Mutating a minibinder against the LexA repressor of Alcanivorax

The target is the SOS-response repressor LexA from an unclassified Alcanivorax, or possibly one domain of it: MEYGDRLRNARTAKGYSQQQLAEVSGVPQGTISKIERGDQQTSRYDLALSEALEVSAKWLQTGHGPKSPHSNLAESPARYSNQIATAPVISHVQAGQWAEAIDLYSPGDGIEHRSVPAGTSENAIWLKVVGDSMTNPNGNPSIPEGSIVLVDPDLPPDNGKLVVAKLVDSNEVTLKKLVIDAGRKWLKPLNPAYPMIEINGNCNIVGVVKRMEYDF

The starting binder has 72 residues: SDGSFRFRLDFDDVESLIAQLRQLLEHVPDKRPNPEVLRSLMQVAKEYAEGNDEKELEEIAELEAKMEELLQ

The two are predicted to dock like this:
Amino acid sequence: MEYGDRLRNARTAKGYSQQQLAEVSGVPQGTISKIERGDQQTSRYDLALSEALEVSAKWLQTGHGPKSPHSNLAESPARYSNQIATAPVISHVQAGQWAEAIDLYSPGDGIEHRSVPAGTSENAIWLKVVGDSMTNPNGNPSIPEGSIVLVDPDLPPDNGKLVVAKLVDSNEVTLKKLVIDAGRKWLKPLNPAYPMIEINGNCNIVGVVKRMEYDF
Amino acid sequence: SDGSFRFRLDFDDVESLIAQLRQLLEHVPDKRPNPEVLRSLMQVAKEYAEGNDEKELEEIAELEAKMEELLQ
Repeated sequence: MEYGDRLRNARTAKGYSQQQLAEVSGVPQGTISKIERGDQQTSRYDLALSEALEVSAKWLQTGHGPKSPHSNLAESPARYSNQIATAPVISHVQAGQWAEAIDLYSPGDGIEHRSVPAGTSENAIWLKVVGDSMTNPNGNPSIPEGSIVLVDPDLPPDNGKLVVAKLVDSNEVTLKKLVIDAGRKWLKPLNPAYPMIEINGNCNIVGVVKRMEYDF
Repeated sequence: SDGSFRFRLDFDDVESLIAQLRQLLEHVPDKRPNPEVLRSLMQVAKEYAEGNDEKELEEIAELEAKMEELLQ
């Protein structure tokens, strides 16, 4: 099996298009296409490709050895944590359920998935923004309906961050700005018609918003 | 790509934010997006950019002025 065949097989097993692999690995899509066709037998991108695909660089280069990247090398784990492929795009009701049982959503479950940047938690989700609590018609900051936001449960929730929170008695999540003042914590809507909520055991911060996307 | 434009805002990267705003404004004449959406995205950018200093705030203000000119 040639290098290009191993690359194609590993990419398709991961569920990536050539463009998605390019986004995750930083390798140009045209280069990936040439390598897979056999027009380019050697790639100086072997490490970037093997990390993005979560396969052994030796196996990718040579076809020998275990395909799995598992090794006891001291520095390897940091590189693998940067290879998150996609996250599911879900509603605020589904995100409330996700907050209770994070393992229910995976690639291949029929839910739309969208690529995520390197270093994103493998438990991250994209949340569809609906309603007007984060939309301010008077020109103050707004997150428009139709946006999706990338929610990362492993980022630290610092003052001023946008967060997704779940109220204890709700089956939904809400998107708010975290305000920390003199040790007290608040969830602040961007729409001033809605009240702030002090955090005092009444809710859980599910994750920090890392990225917003809007498709024109 | 497929000809659509995906606006992307990374809340921890002010340089990326400014670059994304520039790219968005380059597409305004062709895509003719809803002015309220554009204003909303500009306000999100102004509010949630990390590491803002005076130079970055001036760049964002310049982009906002250009946006309003394009929307007139």

All structures and binding effects here are model predictions, and experiments could show something different.

The site centres on the target's last strand. The binder lays its own strand alongside, pairing the backbones of Phe5, Phe7, Leu9 and the adjoining loop residue Phe11 with target Phe216, Tyr214, Met212 and Lys210. Between them, binder Arg6, Arg8 and Asp10 meet opposite charges. The binder's second helix covers the neighbouring surface around target Pro144 and Phe216. This design is our first current lead.

The first mutant combines F11D, E47D and E50D. Binder Phe11 rests against target Leu162, Val209, Arg211 and Met212, Glu47 in the second helix forms a salt bridge with target Lys177, and loop residue Glu50 has no lasting contact. The predicted effect is strongly unfavorable, and the binder can no longer be placed reliably. A carboxylate in a largely hydrophobic patch is the likeliest cause, though the shortened acids may contribute.

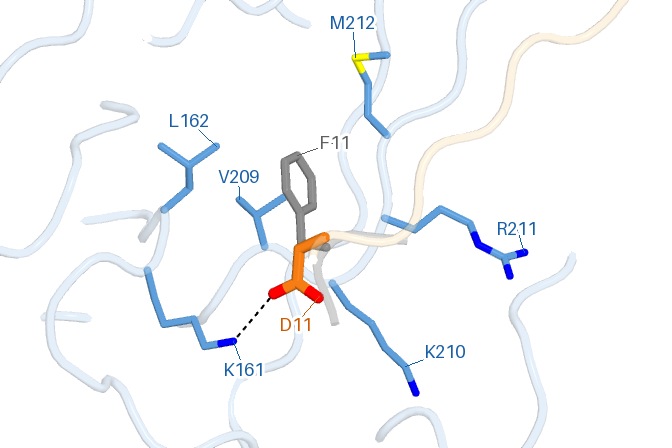
F11D beside target Leu162, Val209 and Met212, with the old side chain gray, the new one orange and target residues blue. The close-ups each come from a single predicted structure, whose polar contacts are dashed; the text goes by what most predictions agree on, which may be fewer bonds.

Next come R6A, D10E and L38A. Binder Arg6 pairs with target Glu213 and Asp215, Asp10 with target Arg211, and Leu38 in the second helix touches target Phe216. Once these mutations are introduced, the modelled interaction weakens. Glu10 keeps the salt bridge, but Ala6 only grazes the target strand and Ala38 loses contact, so I suspect the truncations more than the longer acid.

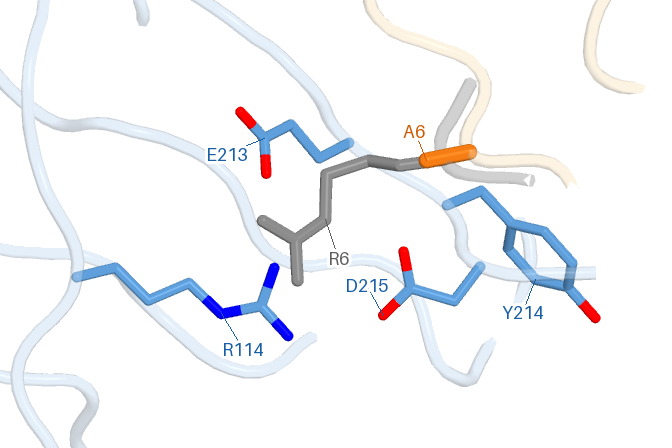
R6A with target Arg114, Glu213, Tyr214 and Asp215.

A19E and Q23E change the binder's first helix, where neither original residue touches the target consistently. Following these mutations, the target is predicted to be bound better than by the current lead. Glu19 forms a salt bridge with target Lys34, while binder Glu23 just brushes target Gln29 and Gly30, and binder Arg6 stops leaning on target Arg114. The helix probably gains a foothold on a second surface, mainly through Glu19. Both mutations are carried forward in the new current lead.

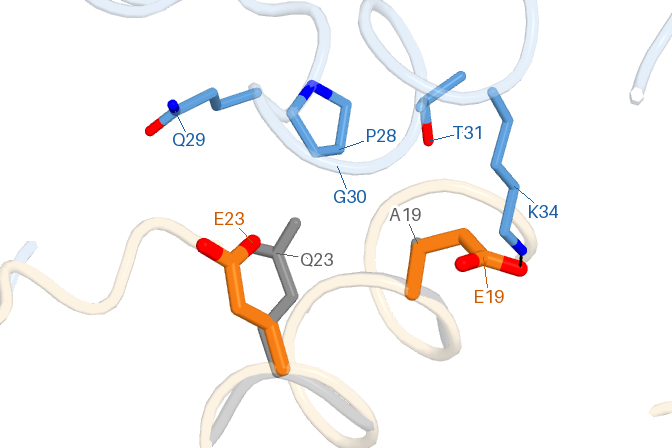
A19E and Q23E near target Gln29, Gly30 and Lys34, with the old binder superposed on the new pose.

D10T and V37I alter the binder's partner for target Arg211 and a second-helix valine that sits against target Pro144, Tyr214 and Phe216. The pair is expected to make the binder much less potent. Thr10 hardly reaches the target, and Ile37 loses target Phe216, as do binder Leu24 and Leu38. New backbone hydrogen bonds from binder Tyr48 and Glu50 to target Lys177 do not compensate. The bulkier isoleucine may disturb the hydrophobic cluster, on top of the lost salt bridge.

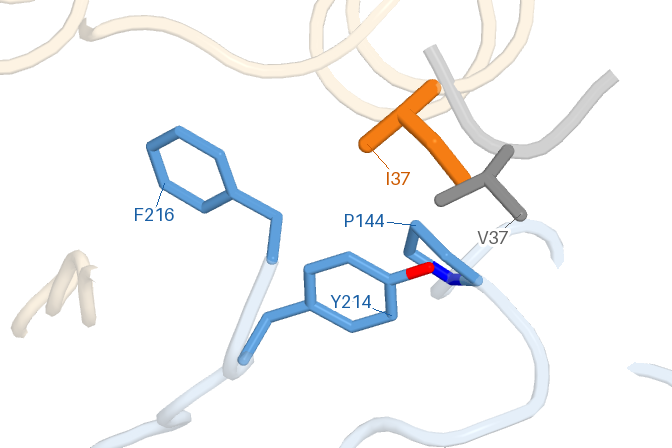
V37I with target Pro144, Tyr214 and Phe216.

The next mutant carries F7M, E15D and L24D. Binder Phe7 lies against target Met212 and Phe216; in the first helix, Leu24 also touches that phenylalanine, while Glu15 has no regular partner. The computed effect is very unfavorable, with no dependable complex. Putting a charge at position 24 while removing the nearby ring plausibly spoils the nonpolar cover over target Phe216.

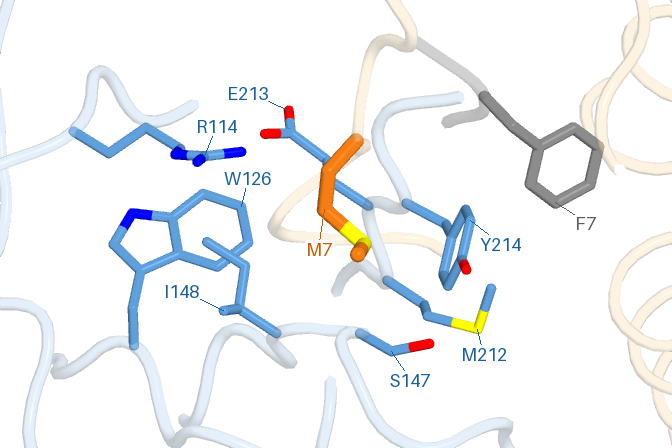
F7M superposed on the earlier pose, near target Ile148, Met212 and Tyr214.

D13W and L41Y replace a binder loop aspartate that makes no steady contact and a second-helix leucine nestled among target Pro144, Met212 and Phe216. With both in place, the predicted interaction weakens sharply and the binding geometry becomes uncertain. Tyrosine may be too large for the leucine's space, although the tryptophan could also upset the loop.

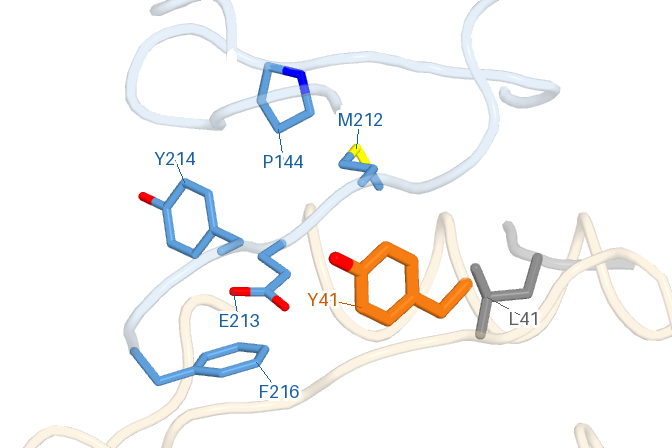
L41Y among target Pro144, Met212, Tyr214 and Phe216.

Q20K and L38K put lysines on the binder's first and second helices, where Gln20 skims target Gln29 and Leu38 meets target Phe216. The target is then predicted to be bound far worse than by the current lead, and no clear arrangement emerges. Lys38 would bring charge to the hydrophobic cluster, and Lys20 might oppose the helix's approach to target Lys34, but there are no contacts to check either idea against.

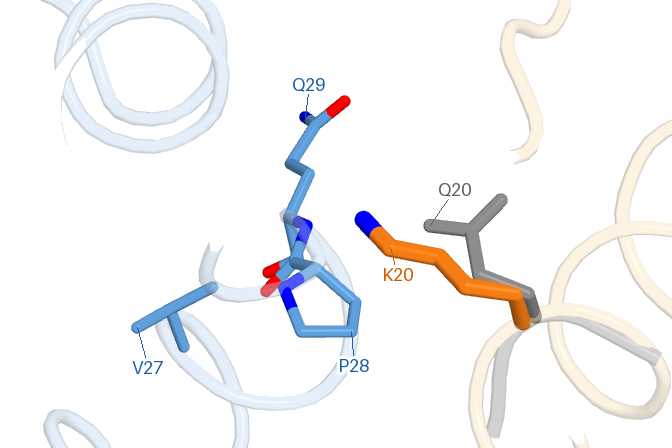
Q20K overlaid on the earlier pose, beside target Val27, Pro28 and Gln29.

With D10W and V44Y, aromatic rings replace the binder aspartate facing target Arg211 and the second-helix valine touching target Ser142 and Ile143. The model makes this binder far less potent and cannot settle on a placement. Tryptophan cannot form the salt bridge, and either ring might crowd a space that held a small side chain.

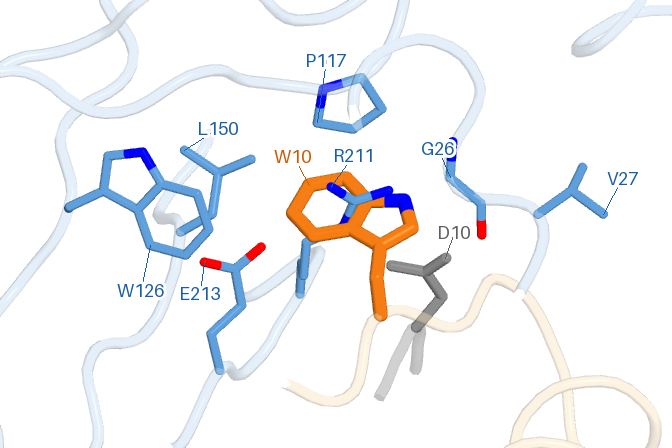
D10W on the earlier pose, with target Gly26, Val27, Trp126 and Arg211.

R6E, L9K and S16G come together. Binder Arg6 bridges to target Glu213 and Asp215, Leu9 pairs with and rests on target Met212, and Ser16 in the first helix touches target Pro28. The prediction is heavily unfavorable, leaving no trustworthy complex. Each mutation could be responsible: Glu6 would face acids, Lys9 puts charge beside a methionine, and glycine tends to destabilize helices.

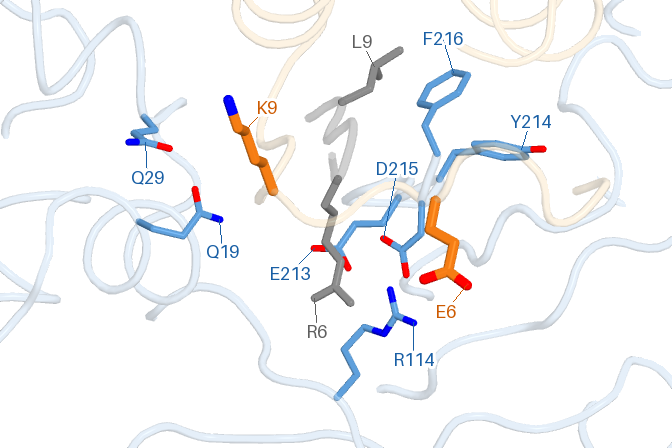
R6E and L9K superposed on the earlier pose, near target Arg114, Glu213 and Asp215.

Another mutant has D10A, E15Y and S40Q. These affect the binder's salt bridge to target Arg211, the unengaged Glu15, and a second-helix serine against target Pro144. Once they are introduced, computed binding weakens greatly, and the binder has no well-defined position. Glutamine may not fit so close to the proline, and the lost charge pair could add to the cost.

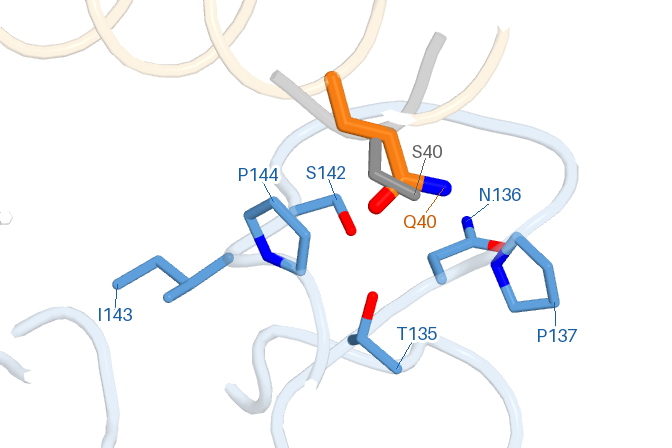
S40Q near target Ser142, Ile143 and Pro144.

D10P and F11L change the end of the binder's strand, where Asp10 meets target Arg211 and Phe11 covers the patch around target Leu162 and Val209. Following this pair, the target is expected to be bound much more poorly, with no reliable docking. Proline restricts the backbone and may distort the strand pairing, while leucine offers less surface than the ring.

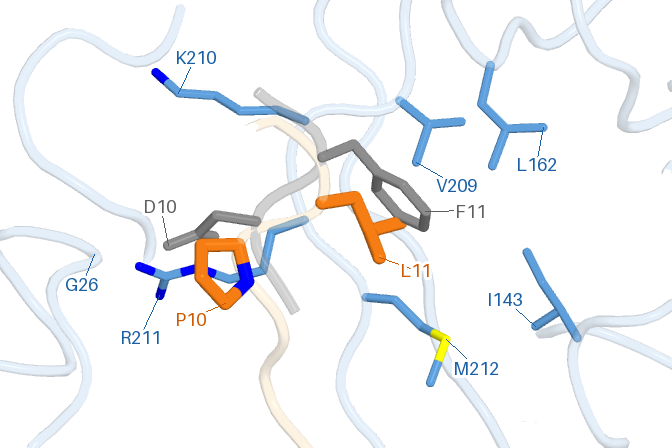
D10P and F11L on the earlier pose, with target Leu162, Val209, Lys210 and Arg211.

F7K, R8F and E19M replace the binder's ring on target Met212 and Phe216, its arginine paired with target Glu213, and its glutamate paired with target Lys34. Predicted potency falls far below that of the current lead, and the complex is unresolved. The chemistry looks inverted, with a charge at a nonpolar position and nonpolar groups where salt bridges were.

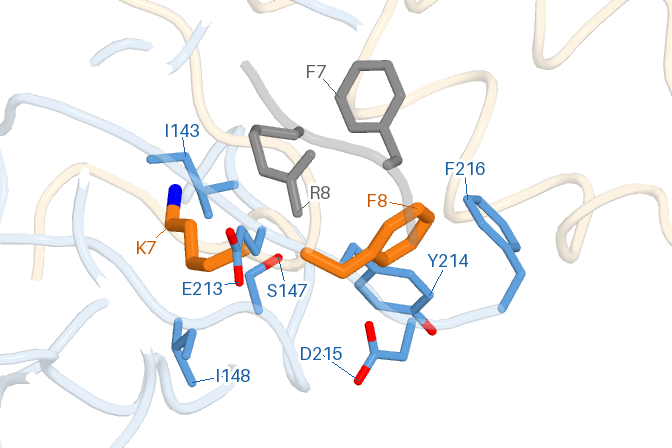
F7K and R8F overlaid on the earlier pose, beside target Glu213, Tyr214 and Phe216.

D13M, E19I and L41E involve the binder's free loop aspartate, its partner for target Lys34, and the leucine among target Pro144, Met212 and Phe216. The modelled effect is severely unfavorable, again without a credible binding mode. Burying a glutamate at position 41 is probably costly, and isoleucine cannot replace the charge at position 19.

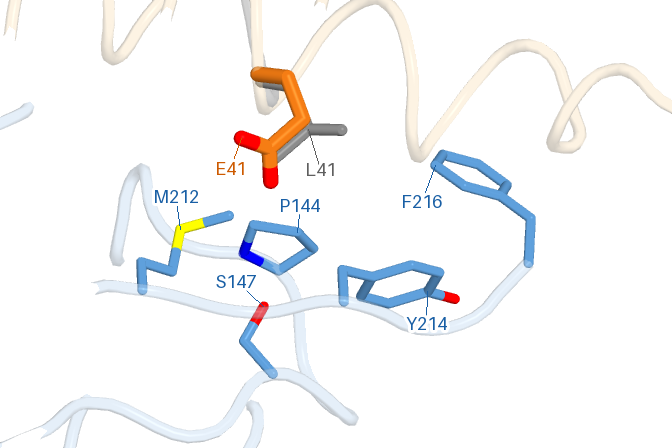
L41E on the earlier pose, among target Pro144, Met212 and Phe216.

D10Y and S16K change the binder residues that meet target Arg211 and Pro28, respectively. Once they are introduced, the predicted interaction weakens. Tyr10 lies against target Arg211 and hydrogen-bonds to the backbone of target Gly26, which Lys16 scarcely reaches. Binder Glu19 gains a salt bridge to target Arg44, and binder Glu23 a hydrogen bond to the backbone of target Gly30. These gains may only partly repay the lost charge pair and proline contact.

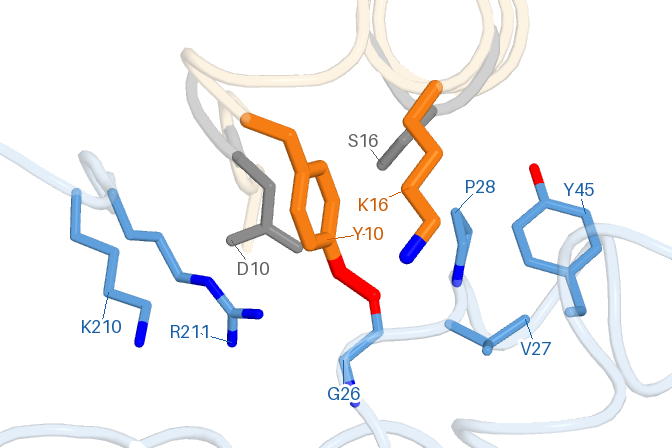
D10Y and S16K with target Gly26, Pro28 and Arg211.

F5Y, S16L and K66E are spread across the binder. Phe5 pairs with and lies against target Phe216, Ser16 touches target Pro28, and Lys66 in the third helix has no stable contact. Following these mutations, the target is predicted to be bound better than by the current lead. Tyr5 keeps the old contacts, Glu66 remains unengaged, and Leu16 settles on target Gly26 and Val27. Binder Glu19 now touches target Pro28 and hydrogen-bonds to target Thr31, and binder Phe11 adds packing against target Lys210. In exchange, binder Phe7, Leu38 and Glu47 give up their packing on target Met212, packing on Phe216 and salt bridge to Lys177, respectively. Better seating of the first helix by leucine is my preferred explanation, though nothing isolates it. This mutant becomes the current lead, with all three mutations.

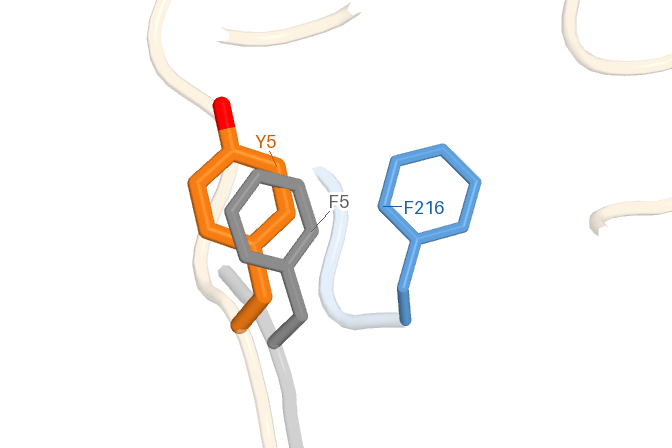
F5Y beside target Phe216.

F7Y, R8W and E19Q are made on that background. Binder Phe7 touches target Phe216, Arg8 bridges to target Glu213, and Glu19 hydrogen-bonds to target Thr31 and Tyr45. Together they are expected to render the binder less potent. The pose shifts: Tyr7 keeps its strand pairing and packs more widely, but Trp8 and nearby binder residues engage the target stretch from Asn72 to Ser76. Gln19 loses its contacts, and binder Leu16 leaves target Gly26 and Val27. The new pairing apparently does not make up for loosening the first helix.

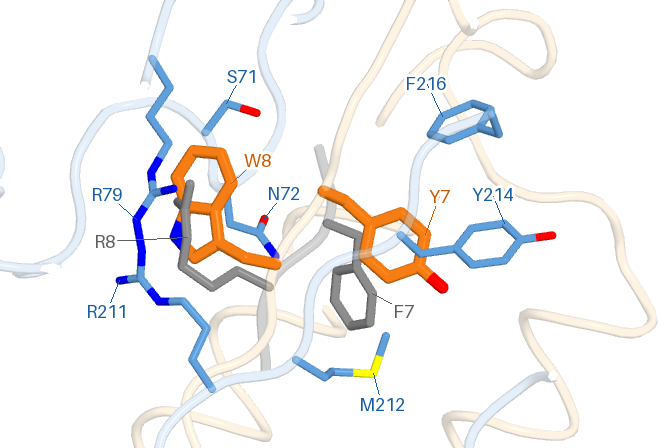
F7Y and R8W near target Asn72, Arg211 and Tyr214, with the old binder superposed on the new pose.

D2P and D10P put prolines at an unengaged position near the binder's N-terminus and at the strand position facing target Arg211. The computed effect is strongly unfavorable, with no convincing complex. Since Asp2 has no contact to lose, Pro10 is the likelier cause, consistent with the earlier mutant containing it.

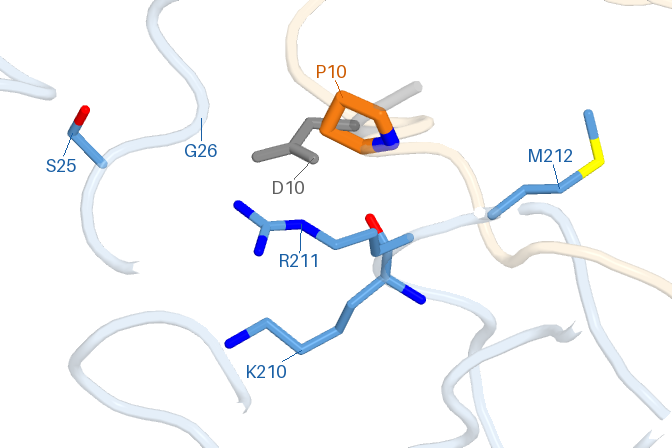
D10P on the earlier pose, with target Gly26, Lys210, Arg211 and Met212.

The best design overall carries F5Y, S16L, A19E, Q23E and K66E, and is predicted to bind far better than the start, in a confidently modelled complex: SDGSYRFRLDFDDVELLIEQLRELLEHVPDKRPNPEVLRSLMQVAKEYAEGNDEKELEEIAELEAEMEELLQ

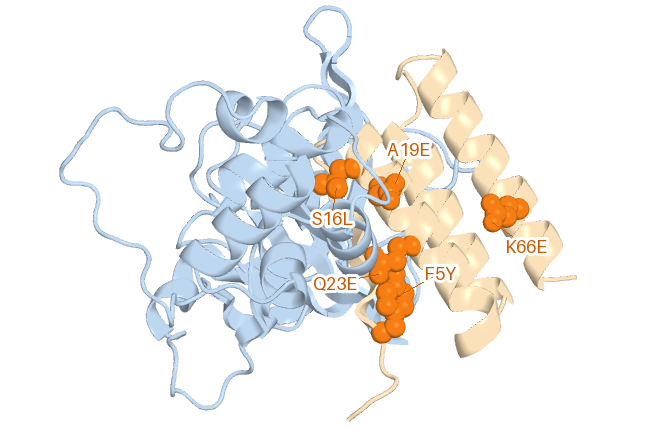
The final complex, with the target pale blue, the binder pale orange and side chains that differ from the start as orange spheres.

The predictions favor, first, a binder strand paired with target Lys210 through Phe216. It carries aromatic rings at binder positions 5, 7 and 11 and leucine at 9, with arginines at 6 and 8 for the target's acids and an acid at 10 for target Arg211. Second, they favor a close nonpolar cover over target Pro144 and Phe216, supplied by binder Leu24, Pro33, Val37 and Leu41, with a small residue at 40.

Third, they favor an acidic first helix with a hydrophobic foothold. Binder Leu16 sits on target Gly26 and Val27, Glu19 hydrogen-bonds to target Thr31 and Tyr45, and in the final model binder Glu15 and Glu26 pair with target Arg44 and Lys34. Because the mutations came in groups, individual preferences remain inferences. With that caution, the predictions argue against charges at binder positions 7, 9, 11, 24, 38 and 41, extra bulk at 37, 40, 41 and 44, lysine at 16 or 20, proline in the strand, and loss of the charged side chains at 6, 8, 10 and 19.